# Fitting a nanobody to a Polynucleobacter lipoprotein

Exposed hydrophobic side chains, bordered by charged and polar groups, pose a double problem for a binder: it must cover the oily surface without burying polar groups that lack partners. Such a site lies on our target, the major membrane immunogen of Polynucleobacter, a membrane-anchored lipoprotein. All structures and binding effects here come from computer modelling, not from experiment.

Target sequence: MNKYTILIMLFSTCLIAACSKSDNTKLSAEKSLELSKKCSDQSIIAFKQLGFKVGTTDFYENHYNNKLNKCFILIQSPIATASANKQLIDAFELKSYAYWEVRFDNKKLENAFQVCEITIPNEPKKLCKSADDFDKFVSAYMNE

Starting nanobody: EVQLVESGGGLVQAGGSLRLSCVASGITIGNSIMAWYRQPPGNERDWVATIFKQNTTYADSVKGRFTVSRDNAKNTLYLQMNSLEPEDTATYYCWDFNRNIWGQGTLVTVSS

Computed backbone of the complex, before any changes:
């Protein structure tokens, strides 16, 4: 093997590696944007499939979580006949990750009933302690 | 400590107006879903109005007479109550839904 053959091989390796890094970064950014757009569209569908109506007292926010590669919808229902609630749901699979609910005593402001549950699929159900604990848990899904 | 403090209640003649205030401390309410509820004497708690950002919704019994608003600079929720009726007599509470925190209430009495 002569010294010219070795030099050619080194140049080719360097160029391929540099090109690969740039292309992978651009493709990752484009994929992330595409998934975020799909998550936004799916969240409207999930909201309606779960029986909620746009323009009522119920609200939702959506987020595509890049770490988990999942679309989440946070539904907040402050006005209910018997209770108020909030829930974190996988918008495509419609699987609940967390649920919080409160019902007030009809004659007093005291809580008559409160539920706070962490229901990550394929994990044991856990209890959370408060609306604040619910919000802390949800933050990891809605801000990453 | 987070607190919600209502004020502006009192005695008013039917057809009159009142403006209720709910001053928040320890939090910024601009990002919360905020609501007004009322509890008539001896009766169940009723939803009145909800505000989230620019979106407002009202119970049918108060629609067109009551207006909920928010001043983020003053960290204050308002309820403007017009054309008051005796059926509007209640203790009025503001509620931060996201934190599940209630004010202590302000009494509104509407006389015939």

Numbering is sequential along each chain rather than by an antibody scheme. Every mutation is in the nanobody and is made on the working design, the best so far. CDR1, CDR2 and CDR3 are its binding loops.

## Step 1

We begin with Asn55→Trp and Thr57→Ile in CDR2, and Phe97→Tyr and Asn100→Gly in CDR3. The old residues respectively graze the target's Phe59, touch its Thr57, nestle among its Gln76, Ser77, Pro78, Ala84, Asn85, Lys86 and Trp100, and rest on its Trp100.

Computed binding goes down, and the starting design stays. No reliable pose emerges, so contacts cannot identify the cause.

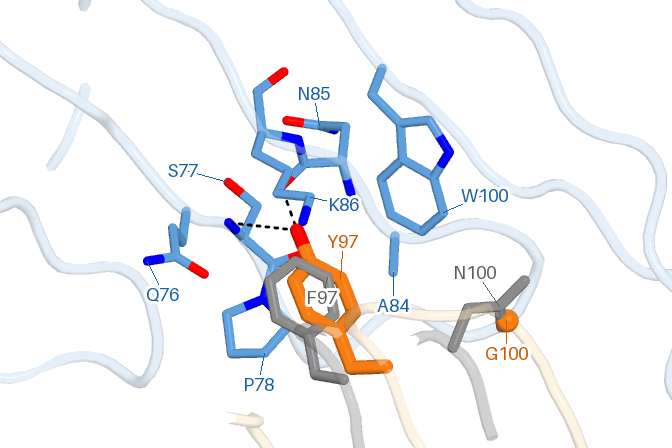
Phe97→Tyr and Asn100→Gly near target Pro78, Ala84 and Trp100, with old side chains gray, new ones orange and target residues blue. Throughout, dashed lines are the polar contacts of just the one model drawn; the text follows the consensus of the predictions, so the two can differ.

## Step 2

The mutations are Thr50→Met, Phe52→Arg and Asn100→Asp. Both CDR2 residues, Thr50 and Phe52, lie against target Phe59, while Asn100 meets target Trp100.

Computed binding rises sharply, making this the working design. Met50 spans the target's Thr57, Phe59, Pro78 and Ile79. Arg52 adds a salt bridge to target Glu61, and Asp100 a hydrogen bond to target Asn111. Broader hydrophobic cover and new polar pairs probably outweigh two hydrogen bonds lost elsewhere, though no mutation can be credited alone.

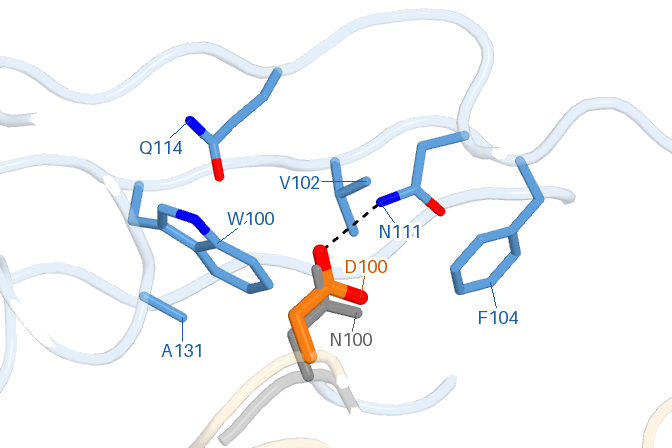
Asn100→Asp beside target Trp100, Val102 and Asn111.

## Step 3

Next come Met50→Thr, Arg52→Asn and Thr56→Pro. Met50 covers the patch around target Pro78, Arg52 meets target Phe59 and Glu61, and Thr56 has no stable partner.

The result is a large drop in computed binding. Thr50 and Asn52 only brush the target, and the salt bridge is gone. Both seem too short, and proline may also strain the loop.

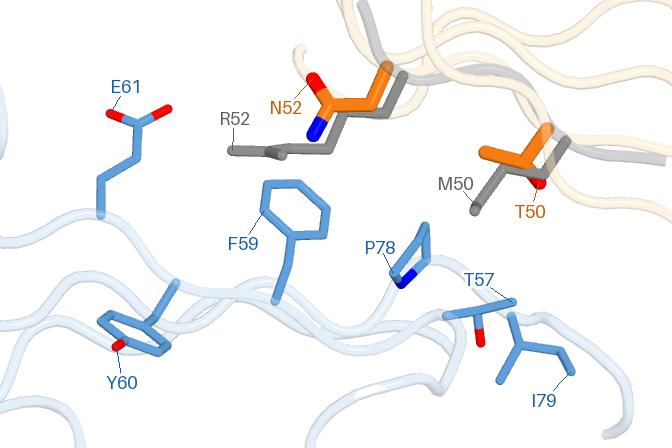
Met50→Thr and Arg52→Asn near target Phe59, Glu61 and Pro78.

## Step 4

This step combines Met50→Val, Thr57→Leu, Arg99→Tyr and Asp100→Glu. Met50 and Thr57 both touch target Thr57, Arg99 skims target Ala131 and Asp132, and Asp100 bonds to target Asn111.

Computed binding falls steeply. Leu57 and Glu100 stay in contact, but Tyr99 finds no partner and Val50 reaches only target Ile79. Reduced cover from position 50 is a plausible contributor.

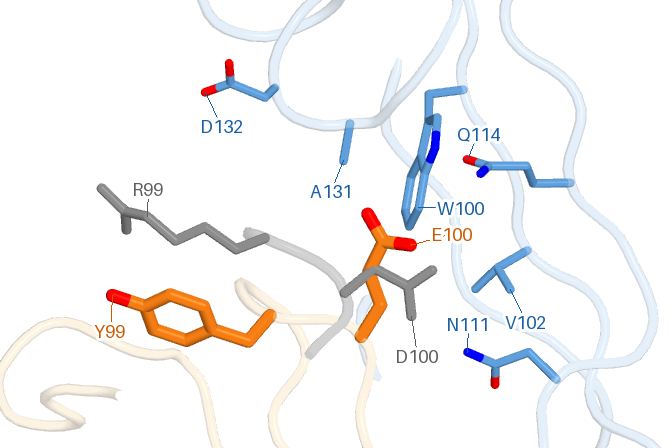
Asp100→Glu and Arg99→Tyr near target Trp100, Asn111 and Asp132.

## Step 5

Met50→Leu accompanies Phe97→Val and Asn98→Gln. Met50 and Phe97 share target Pro78, and the Asn98 backbone hydrogen-bonds to target Lys86.

Down goes computed binding, by a wide margin, with no dependable pose. Valine may be too small to replace the ring, but this is conjecture.

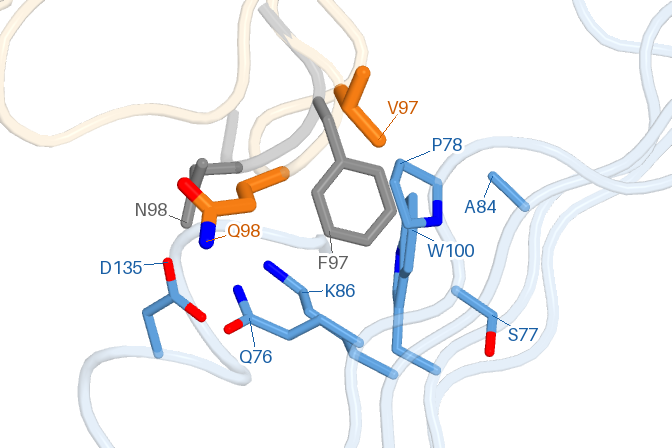
Phe97→Val and Asn98→Gln, overlaid on the earlier pose, near target Pro78, Lys86 and Trp100.

## Step 6

Three CDR1 mutations, Thr28→Ile, Ile33→Leu and Met34→Leu, join Arg99→Lys. Ile33 touches target Gln76 and Pro78, Arg99 barely reaches target Ala131 and Asp132, and the other two make no lasting contact.

Computed binding goes up, and all four are carried forward. Leu33 lies on target Phe59 and Pro78, and Lys99 forms a salt bridge with target Asp132. Either may help. The bridge from Arg52 to target Glu61 disappears, so it seems dispensable.

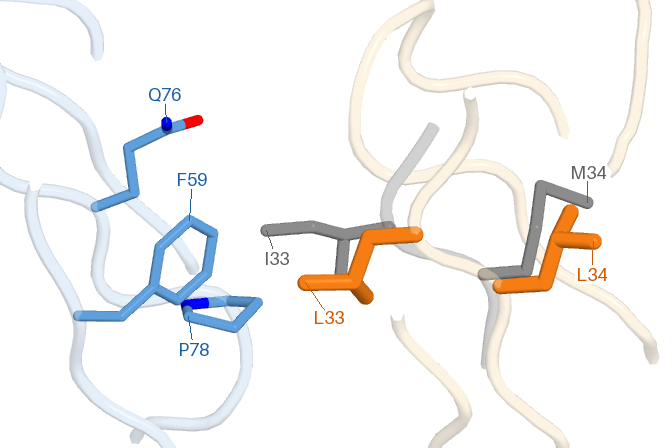
Ile33→Leu and Met34→Leu with target Phe59, Gln76 and Pro78.

## Step 7

Consider Leu33→Val, Met50→Thr and Asp100→Asn. Leu33 covers target Phe59 and Pro78; Met50 covers target Thr57, Pro78 and Ile79; Asp100 bonds to target Asn111.

Computed binding goes far down. Val33 keeps both partners, but Thr50 retains only target Ile79, and Asn100 packs on target Trp100 and Val102 without the hydrogen bond. The losses at 50 and 100 are the likelier causes.

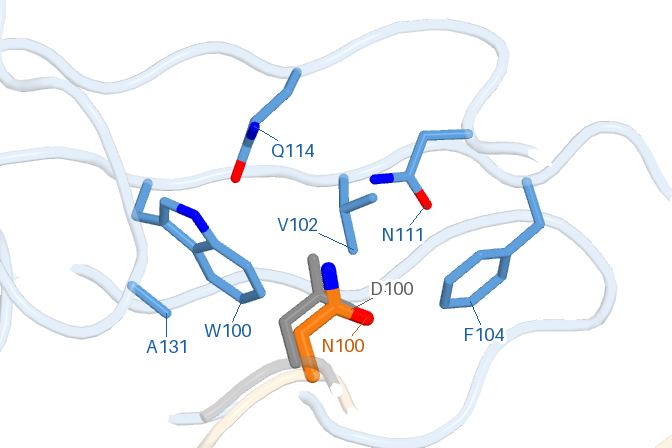
Asp100→Asn beside target Trp100, Val102 and Asn111.

## Step 8

Leu33→Val, Met50→Thr and Asp100→Asn recur, this time with Thr57→Val at the residue touching target Thr57.

Again computed binding drops heavily. The same contacts are lost, while Val57 merely keeps threonine's partner. Replacing its hydroxyl with a methyl apparently cannot compensate.

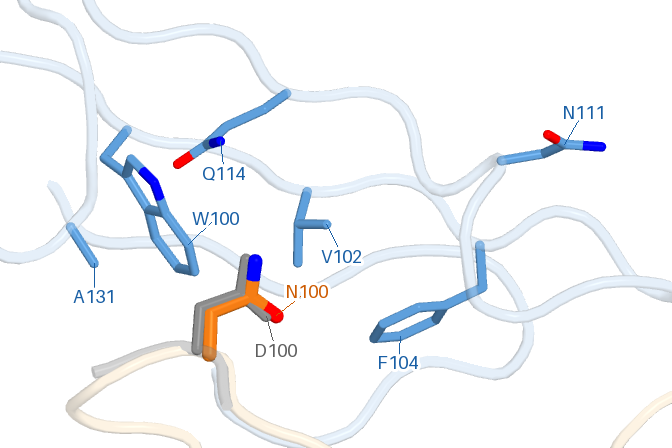
Asp100→Asn among target Trp100, Phe104 and Asn111.

## Step 9

The set is Leu33→Ser, Arg52→Ile, Asn98→Thr and Lys99→Ser. Leu33 and Arg52 share target Phe59, while Asn98 and Lys99 hold target Lys86 and Asp132, respectively.

A steep decline in computed binding follows, and the pose is uncertain. The serines plausibly give up hydrophobic cover and a charge pair.

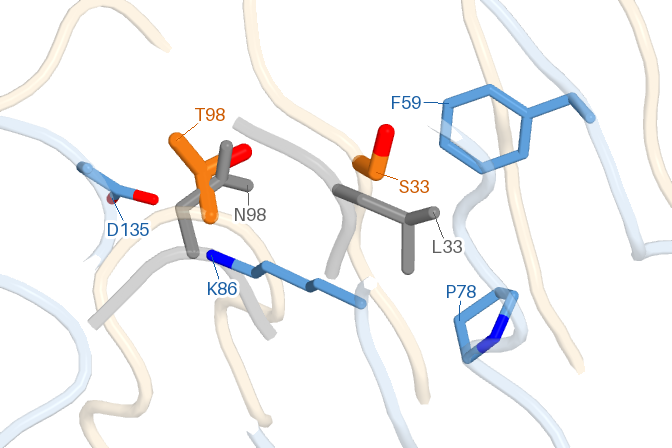
Asn98→Thr and Leu33→Ser near target Phe59, Pro78 and Lys86.

## Step 10

Here we make Leu33→Arg, Phe97→Met and Asn98→Arg. Leu33 and Phe97 both touch target Pro78, and Asn98 bonds to target Lys86.

Computed binding is much lower, with no trustworthy pose. Positive charge beside a hydrophobic patch or a lysine could be costly, as could losing the ring.

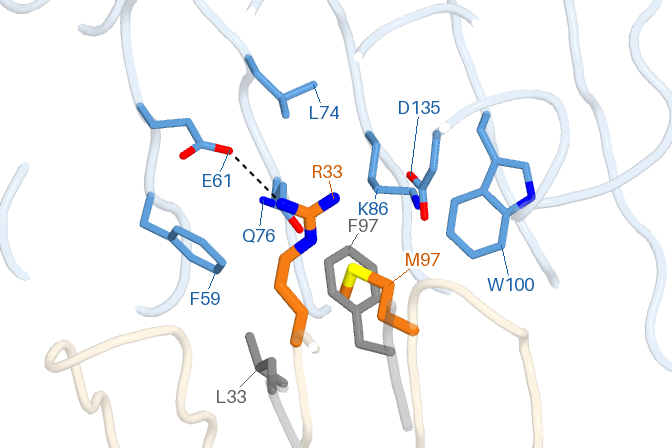
Phe97→Met and Leu33→Arg near target Phe59, Gln76 and Trp100.

## Step 11

Arg52→Trp is combined with Phe97→Tyr, Asn98→Ser and Asp100→Lys. Arg52 rests on target Phe59, and the three CDR3 residues together engage target Lys86, Trp100 and Asn111.

Computed binding plunges, and the model settles on no pose. Tyrosine's hydroxyl may not fit at 97, but the charge reversal at 100 is also suspect.

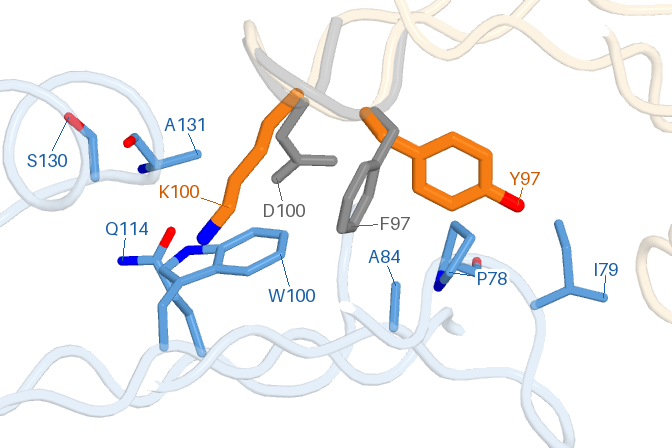
Phe97→Tyr and Asp100→Lys, overlaid on the earlier pose, near target Pro78, Ala84 and Trp100.

## Step 12

Now take Ile29→Val, Asn31→Thr and Leu33→Val in CDR1, with Asn55→Thr in CDR2. Only Leu33 has steady partners, target Phe59 and Pro78.

Up goes computed binding, and this becomes the working design. Val33 keeps both partners, and the nanobody's Trp95 gains contact with target Pro78, too little to explain the gain with confidence. Val33 is evidently tolerated, which points to positions 50 and 100 in steps 7 and 8.

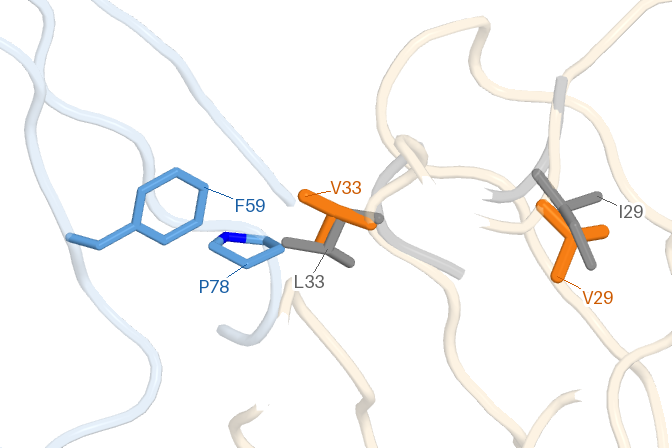
Leu33→Val and Ile29→Val with target Phe59 and Pro78.

## Step 13

The mutations are Ala35→Thr, Thr57→Ser and Phe97→Ser. Ala35 in CDR1 grazes target Ile79, Thr57 meets target Thr57, and Phe97 sits between target Pro78 and Trp100.

Computed binding goes down sharply. Thr35 packs against target Ile79, but Ser57 hardly makes contact and Ser97 keeps only target Pro78. Asp100 also loses its hydrogen bond. Vacating the ring's space is probably the main cost.

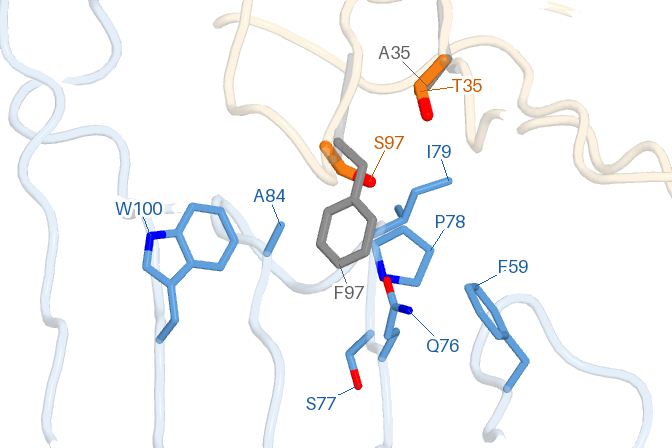
Phe97→Ser and Ala35→Thr near target Pro78, Ile79 and Trp100.

## Step 14

We next apply Ala35→Glu, Arg52→Tyr, Phe97→Leu and Asp100→Ser. Ala35 is close to target Ile79, Arg52 touches target Phe59, and the other two share target Trp100.

The loss in computed binding is large, and no credible pose remains. A carboxylate beside isoleucine is one possible liability among several.

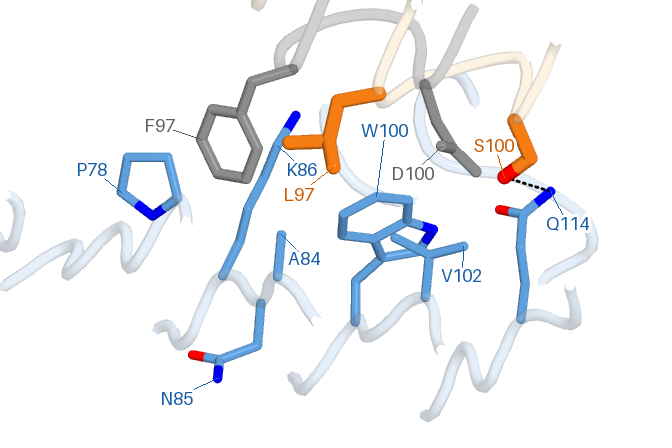
Phe97→Leu and Asp100→Ser near target Pro78, Ala84 and Trp100.

## Step 15

This variant carries Val33→Gly, Met50→Val, Asn98→Asp and Asp100→Tyr. The first two residues flank target Pro78, while the others bond to target Lys86 and Asn111, respectively.

Computed binding falls a long way. Asp98 bonds to target Gln76, Tyr100 makes broad contact around target Trp100, and Arg52 and Lys53 form salt bridges to target Glu61. However, Gly33 and Val50 both release target Pro78, and Phe97 loses some packing. New contacts at the rim apparently cannot replace those at the center.

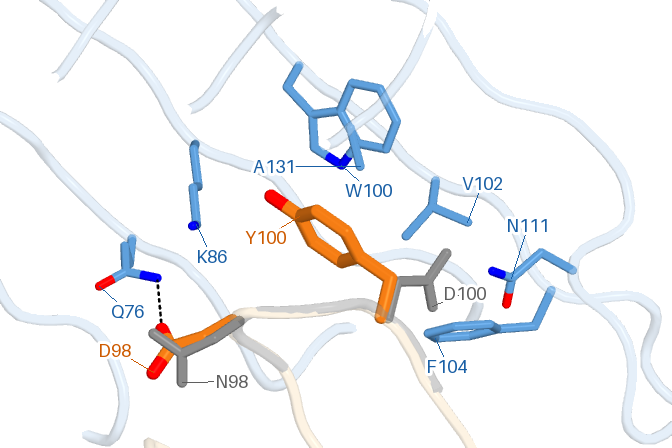
Asp100→Tyr and Asn98→Asp near target Gln76, Lys86 and Trp100.

## Step 16

Ala35→Val and Met50→Phe, both by target Ile79, come with Phe97→Ile and Asp100→Ser, both against target Trp100.

Computed binding is greatly reduced. Val35 packs on target Ile79, and Phe50 keeps methionine's partners and adds target Phe59. Yet Ile97 reaches only target Pro78 and Ala84, and Ser100 lacks the bond to target Asn111. These CDR3 losses may dominate, leaving the merit of Phe50 unresolved.

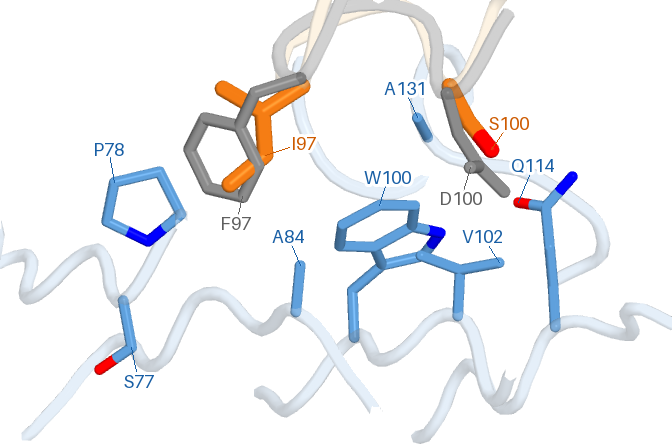
Phe97→Ile and Asp100→Ser near target Pro78, Ala84 and Trp100.

## Step 17

The mutations are Val33→Ala, Arg52→Tyr, Thr57→Lys and Asp100→Gln. Val33 touches target Phe59 and Pro78; the others meet target Phe59, Thr57 and Asn111, respectively.

Computed binding drops substantially. Tyr52 bonds to target Glu61 and Lys57 also reaches target Thr56, but Ala33 loses target Pro78 and Gln100 makes no bond to target Asn111. Those two losses offer the simplest explanation.

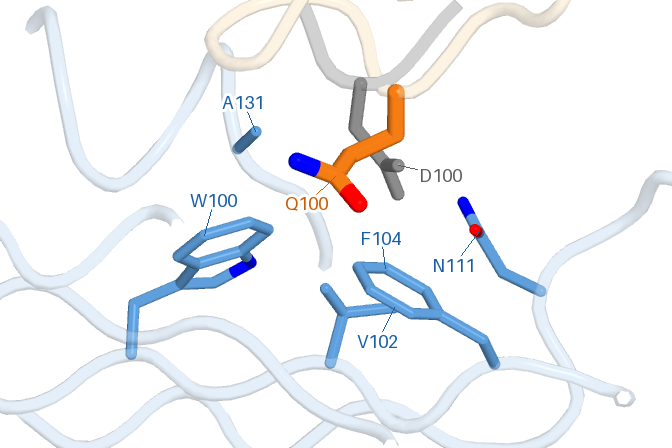
Asp100→Gln beside target Trp100, Val102 and Asn111.

## The resulting design

The best design comes from step 12 and includes the mutations of steps 2 and 6. Its modelled interface is confident, and its computed binding is far above that of the start.

Final sequence: EVQLVESGGGLVQAGGSLRLSCVASGIIVGTSVLAWYRQPPGNERDWVAMIRKQTTTYADSVKGRFTVSRDNAKNTLYLQMNSLEPEDTATYYCWDFNKDIWGQGTLVTVSS

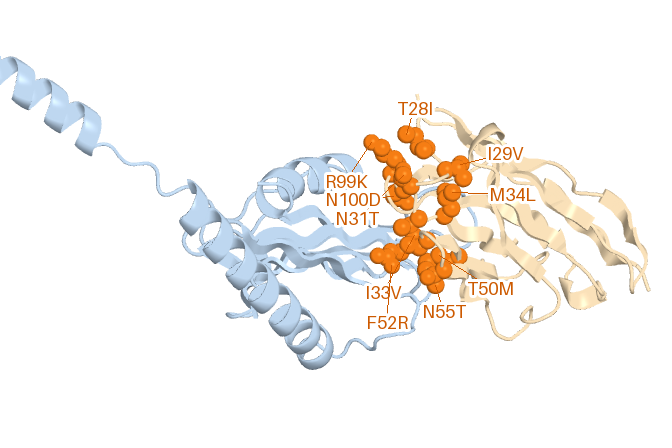
The whole complex, with the target pale blue, the nanobody pale orange and side chains that differ from the start as orange spheres.

## What this target wants

Because mutations come in groups, these preferences are inferences. The predictions favor hydrophobic cover around target Pro78: phenylalanine at nanobody position 97, a long side chain such as methionine at 50, and valine or leucine at 33. At the rim they favor Asp100 bonded to target Asn111, Lys99 paired with target Asp132, and Arg52 lying on target Phe59.

Unmutated nanobody residues supply much of the rest. Tyr37, Trp47, Tyr93, Trp95 and Trp102 together cover the target's Ile79, Ala84, Phe104 and Leu109, while Gln39 and Arg45 bond to its loop backbone. The Asn98 backbone holds target Lys86.

The predictions disfavor short side chains at 50, tiny or charged ones at 33, and every tested replacement of Phe97 or Asp100. Above all, they argue against trading central packing for extra polar contacts at the edge.